User: What surface does this minibinder cover on the bacterial peptide methionine sulfoxide reductase MsrA?

Target: MKTLGKISKIALVAFFSLQTFSMAALAETTYLGGGCFWGVQDLIRKQPGVTATEVGYMGGDEAKANYELVHTGTTKFAETVKIDFDPKKTSFEKILLYFFKIHDPTTMNQQGNDKGPQYRSVIFYTSDKQRVIAQDMIARVNKSKAWKKPVVTEVTPSSKWIKAEDYHQDYLVKNPNGYTCHFERKIDL

Starting binder: MSTKEKIERAKIKGEIEELKKQKKHVKRLRKIAKKSGNPTWLRRVEMMLKGLKEQQKKKEEELKQ

Folding the sequences together gives this model.
């Protein structure tokens, strides 16, 4: 009787541990900057297989990571969307194809009328496989001639993620008539 | 009023108070953006403030129902 109770408690702990491990193995994460993260998040959120999105900052000095300092243009932080996706339902390649259709990847430190290094085109990869896929996608986009200028998108390792304040999260859901300069272009890549 | 209704109204009131705190912060950012002379930055901050005002108004209307 007492031995069965101990076995039940051990089995319960092991069961929860296995569930946690399995969930982590099903998600893949990447980080994309393509101008104002309000518009990028709104469009990426809708893509098949995207399970979660969050907006924030990456690529700069952690001590300088807040909205006020990022907009001075004195940090290397980019406005960035953290993207979790189910690799059984989509792929990093499919997400990047869409990413290159929704923003101009040919302007240095700028997206439309949004000027500054925080609005640059950037891919923060989370694995060597993602790095290679990103580099191959840039070559593909350049070869397509869909954009009149070469892609200038930065490909760099992910680093410390700094979540933006809550009023930035899901901005265009909260403000449907809010500002965006992002749209899906009808282009073949 | 039902317990469920009391809980929901308390949640809405809490959301309104959070929106007021966010508006205060964004008003401070507007002062900074004006001093910076950066029109893109100022435009973004004014859009943020407008969005927060509209969200608060919507929540206040929900509380009246």
């Amino acid at each position: 009787m007492k031995t069965l109770g101990k076995i039940s408690k051990i089995a319960l702990v092991a069961f929860f541990s296995l569930q946690t491990f399995s969930m982590a193995a099903l998600a893949e994460t990447t980080y994309l900057g393509g101008g104002c993260f309000w518009g990028v998040q709104d469009l990426i959120r809708k893509q098949p297989g995207v399970t979660a999105t969050e907006v924030g900052y990456m690529g700069g000095d952690e001590a300088k990571a807040n909205y006020e300092l990022v907009h001075t243009g004195t940090t290397k932080f980019a406005e960035t969307v953290k993207i979790d996706f189910d690799p059984k339902k989509t792929s990093f390649e499919k997400i990047l194809l869409y990413f290159f259709k929704i923003h101009d990847p040919t302007t240095m430190n700028q997206q439309g009328n949004d000027k500054g290094p925080q609005y640059r085109s950037v891919i923060f990869y989370t694995s060597d496989k993602q790095r290679v896929i990103a580099q191959d996608m840039i070559a593909r986009v350049n070869k397509s001639k869909a954009w009149k200028k070469p892609v200038v998108t930065e490909v760099t390792p992910s680093s410390k993620w700094i979540k933006a304040e809550d009023y930035h999260q899901d901005y265009l859901v909260k403000n449907p008539n809010g500002y965006t300069c992002h749209f899906e272009r009808k282009i073949d890549l | 009023m039902s317990t469920k209704e009391k809980i929901e109204r308390a949640k809405i009131k809490g959301e309104i108070e959070e929106l007021k705190k966010q508006k205060k912060h964004v008003k401070r950012l507007r002062k900074i953006a004006k001093k910076s002379g950066n029109p893109t930055w100022l435009r973004r901050v004014e859009m943020m403030l407008k969005g927060l005002k509209e969200q608060q108004k919507k929540k206040e209307e929900e509380l009246k129902q």

Expert: Its two helices cover an aromatic patch including target W38, Y167, Y171 and Y179, bordered by acidic E68 and D114. All structures and effects here come from computation, not experiment.

User: What do Q22->V and L29->H do in binder helix 1?

Expert: Q22 rests on target Y167, and L29 on target E68. The mutant ranks worse than the start, which is retained. It cannot be placed reliably on the target, so contacts offer no explanation.

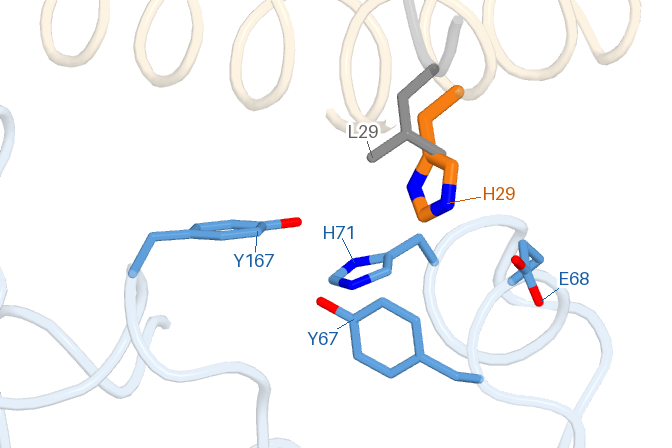
L29->H near target Y67, E68, H71 and Y167, with the old side chain gray, the new one orange and target residues blue. These views use one predicted model apiece and draw its polar contacts as dashes; a bond that most other predictions lack is treated as absent in the text.

User: And H25->F with M47->L?

Expert: H25, in helix 1, touches target Y167. M47, in helix 2, lies against target W38 and Y179, and its backbone hydrogen-bonds to Y171. The pair is predicted to weaken binding and is dropped. Most of these contacts survive, but L47 misses W38, and binder Q55 loses its hydrogen bond to target N175. Methionine's reach may matter, though neither substitution is isolated.

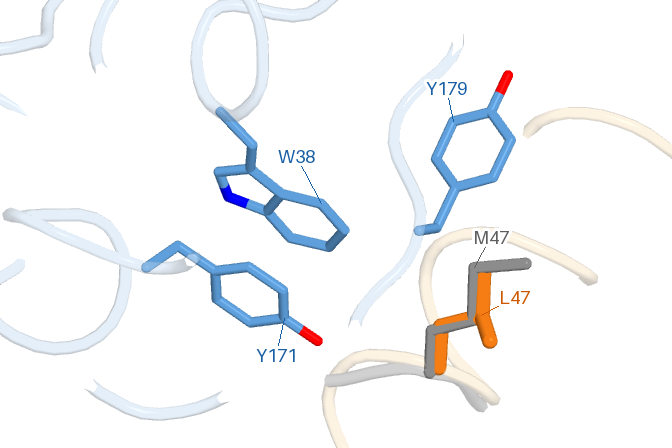
M47->L beside target W38, Y171 and Y179.

User: What about R44->K and G51->L in helix 2?

Expert: R44 touches target C36 and W38, forms a salt bridge with E79 and hydrogen-bonds to Y119. G51 grazes target N175. This mutant ranks far worse and is discarded. With no dependable pose, the blame cannot be divided.

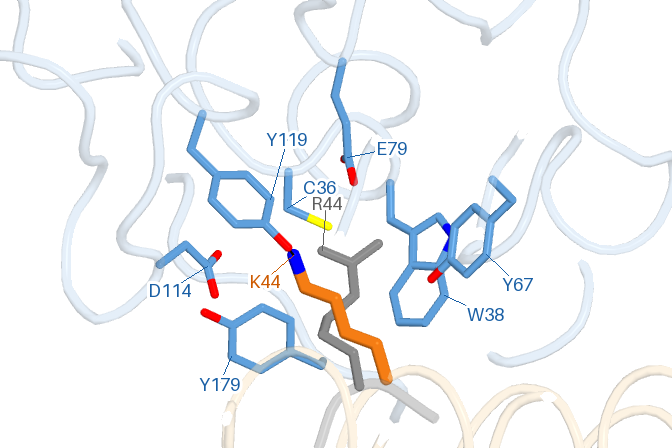
R44->K among target C36, W38, E79 and Y119.

User: How about E46->K with M48->L?

Expert: Both are in helix 2, where E46 has no lasting target contact and M48 nestles against target W38, Y167 and H168. Predicted affinity increases greatly, making this the best design so far. L48 keeps those partners and adds target Y171, while binder N38 gains a hydrogen bond to the backbone of target H71. K46 also lacks a steady partner. Branched leucine plausibly fits the aromatic pocket better, but the charge reversal could contribute.

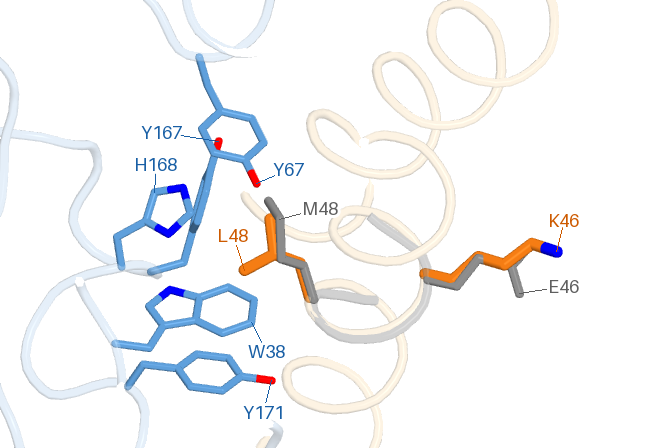
M48->L and E46->K, with target W38, Y167, H168 and Y171.

User: On that new background, what does R44->H do?

Expert: It replaces the arginine reaching target C36, W38, E79 and Y119. The predicted effect is positive, and H44 is carried forward. It contacts target C36, Y119 and Y179 and hydrogen-bonds to D114. A compact polar ring seems to suit these aromatic and acidic neighbors enough to offset the lost salt bridge.

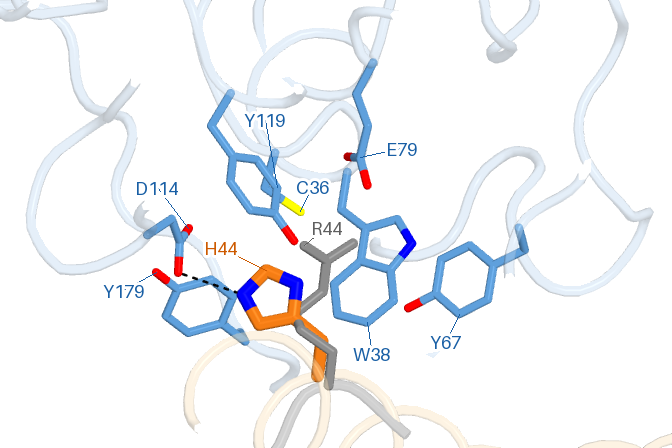
R44->H among target C36, E79, D114, Y119 and Y179.

User: And T40->S in helix 2?

Expert: T40 hydrogen-bonds to the target backbone at N113 and K115 and leans on D114 and Y119. Predicted affinity decreases, so threonine stays. Serine preserves both bonds but loses the packing, suggesting that threonine's methyl group is useful.

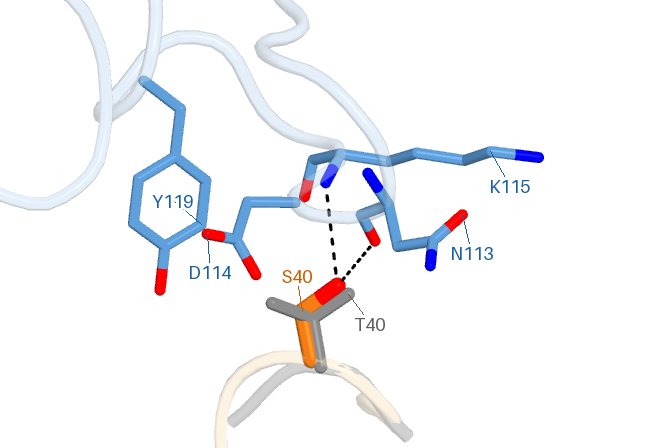
T40->S beside target N113, D114, K115 and Y119.

User: What happens with V45->Y?

Expert: V45, in helix 2, only brushes target Y67. The mutant ranks worse and is set aside. Y45 hydrogen-bonds to target H71, but binder N38 and T40 lose their bonds to the target backbone at H71 and N113, and binder H25 shifts from target Y167 to E165. The larger ring may nudge the binder out of position.

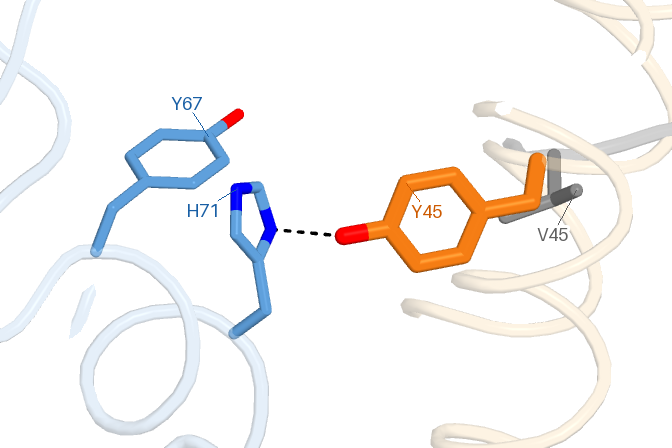
V45->Y near target Y67 and H71.

User: What about H44->M?

Expert: H44 sits against target C36, Y119 and Y179 and bonds to D114. The substitution is predicted to weaken binding, so histidine remains. Methionine touches C36, D114 and Y179 but gives up Y119 and the hydrogen bond, probably because it has neither a ring nor a side-chain donor.

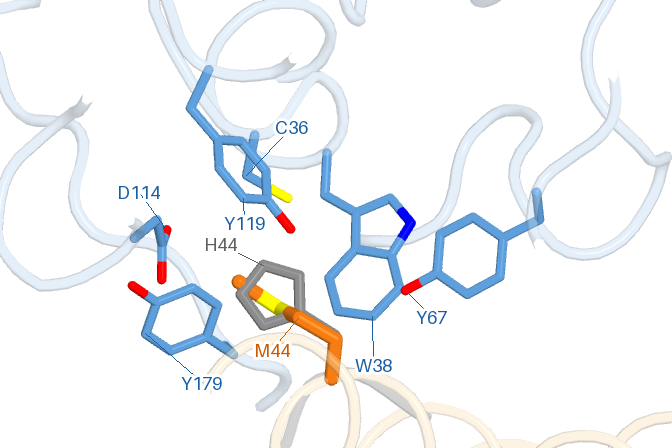
H44->M among target C36, D114, Y119 and Y179.

User: And I32->L together with L52->V?

Expert: I32, in helix 1, meets target E68, while L52, in helix 2, skims target Y167 and N175. The predicted effect is negative, and neither is kept. L32 still meets E68, and V52 skims only Y167. These small differences do not explain the result.

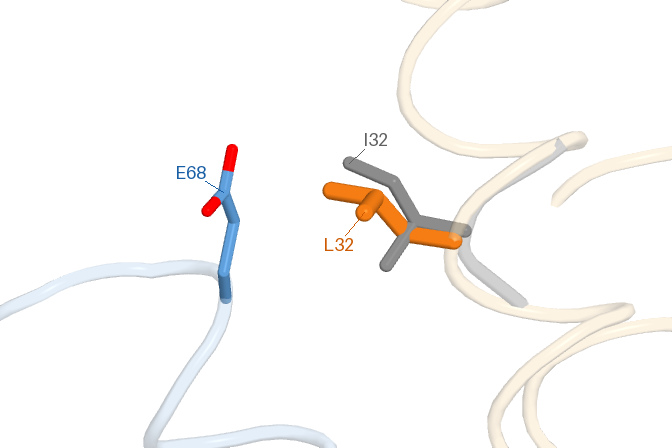
I32->L beside target E68.

User: What does Q22->E do?

Expert: Q22 lies on target Y167. Predicted affinity is essentially unchanged, and the best design so far keeps glutamine. E22 holds the Y167 contact but brings a negative charge near target D166, while the backbone of binder M47 gains a bond to target Y171. These effects may cancel.

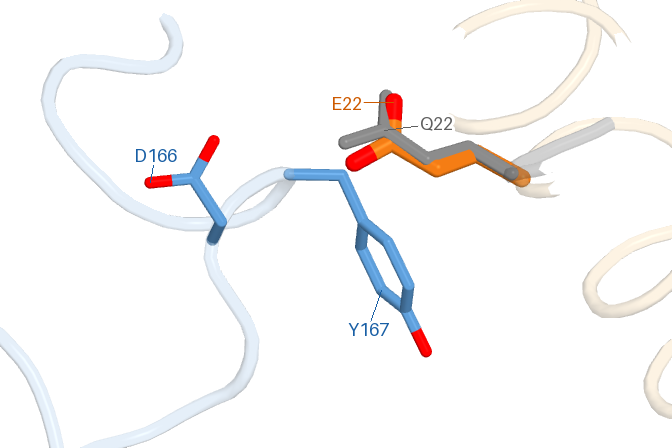
Q22->E near target D166 and Y167.

User: How does W41->Y fare in helix 2?

Expert: W41 spans target Y67, E68 and H71. The substitution is predicted to strengthen binding and joins the best design so far. Y41 retains Y67 and H71. Binder N38 loses its bond to H71, but binder H44, M47 and L48 gain contacts with target W38, G178 and Y67, respectively. The smaller ring may let the helix settle more snugly.

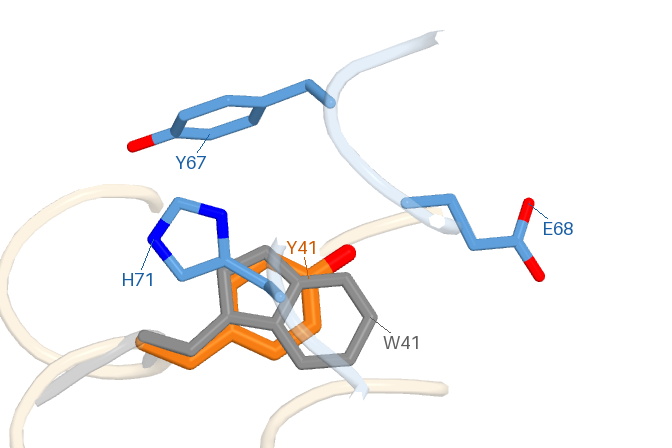
W41->Y beside target Y67, E68 and H71.

User: And Y41->S?

Expert: Y41 presses on target Y67 and H71. This mutant ranks worse, so tyrosine stays. Serine touches H71 and hydrogen-bonds to its backbone, but both it and binder L48 lose Y67, and binder M47 loses target G178. New contacts elsewhere apparently cannot replace a moderately sized ring.

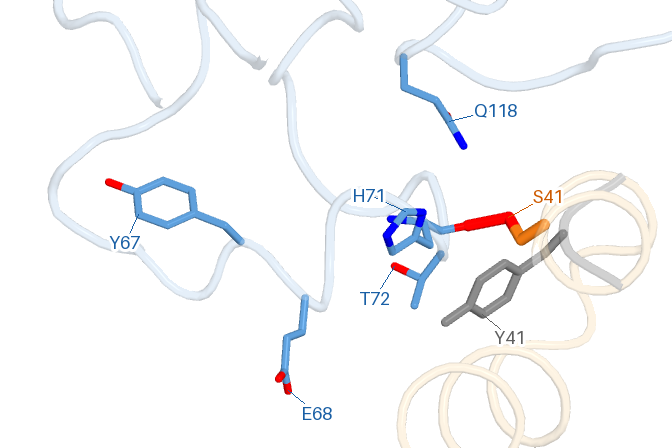
Y41->S near target Y67, E68, H71 and T72.

User: What about L48->V?

Expert: L48 occupies the pocket formed by target W38, Y67, Y167, H168 and Y171. Predicted affinity decreases sharply, and leucine is retained. Valine reaches only W38 and Y167, so it is probably too short to fill the space.

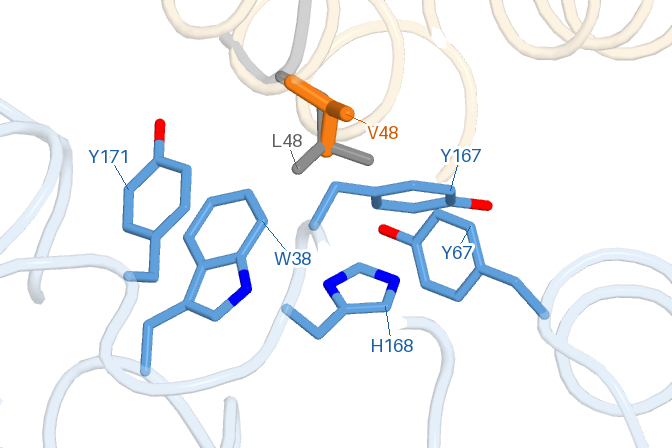
L48->V among target W38, Y67, Y167, H168 and Y171.

User: And L48->F?

Expert: Starting from leucine in the same pocket, the predicted effect is strongly negative, so L48 stays. Phenylalanine keeps the pocket contacts except target Y67, but binder H44 and M47 lose target W38, and binder V26 loses target Y167. The bulky ring likely props neighboring side chains away from the surface.

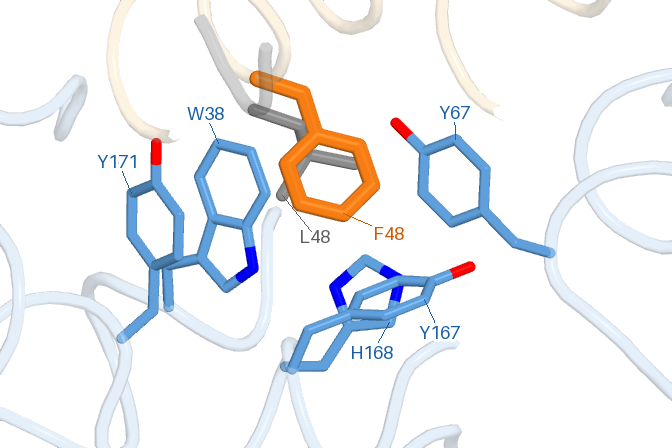
L48->F among target W38, Y67, Y167, H168 and Y171.

User: What does G51->L do alone?

Expert: G51 makes only glancing contact with target N175. The mutant ranks far worse, and glycine remains. Leucine meets target Y171, K174 and N175, but binder Q55 loses its bond to N175 and binder M47 loses target G178. Having no side chain probably lets the helix approach closely here, which may also bear on the earlier pairing with R44->K.

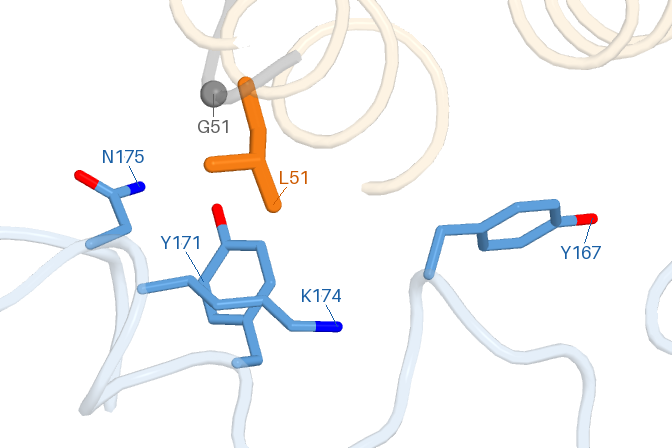
G51->L near target Y167, Y171, K174 and N175.

User: Which design is best overall?

Expert: The one carrying W41->Y, R44->H, E46->K and M48->L. It ranks far better than the start, with a confidently predicted interface.

Final binder: MSTKEKIERAKIKGEIEELKKQKKHVKRLRKIAKKSGNPTYLRHVKMLLKGLKEQQKKKEEELKQ

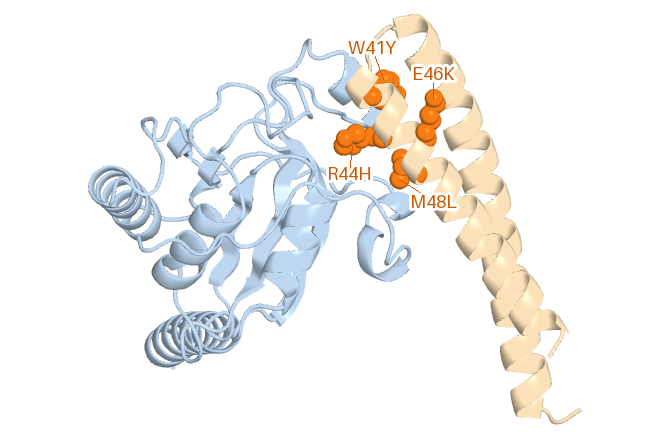
The final complex, with the target pale blue, the binder pale orange and side chains differing from the start as orange spheres.

User: What does this target want from a binder?

Expert: The predictions favor an interface carried mainly by helix 2, with closely matched side-chain sizes. Binder position 48 suits a medium hydrophobe, leucine, in the aromatic pocket. Position 44 suits a polar ring that bonds to target D114, position 41 a tyrosine against target Y67 and H71, and position 40 a threonine that both bonds and packs. Binder M47 covers target W38 and Y179, while binder R43 and Q55 make polar links to target D114 and N175. In helix 1, Q22, H25 and V26 gather around target Y167.

The predictions disfavor shrinking or enlarging L48 to valine or phenylalanine, serine at 40 or 41, methionine at 44, and added bulk at 45 or 51, where new local contacts come with losses elsewhere.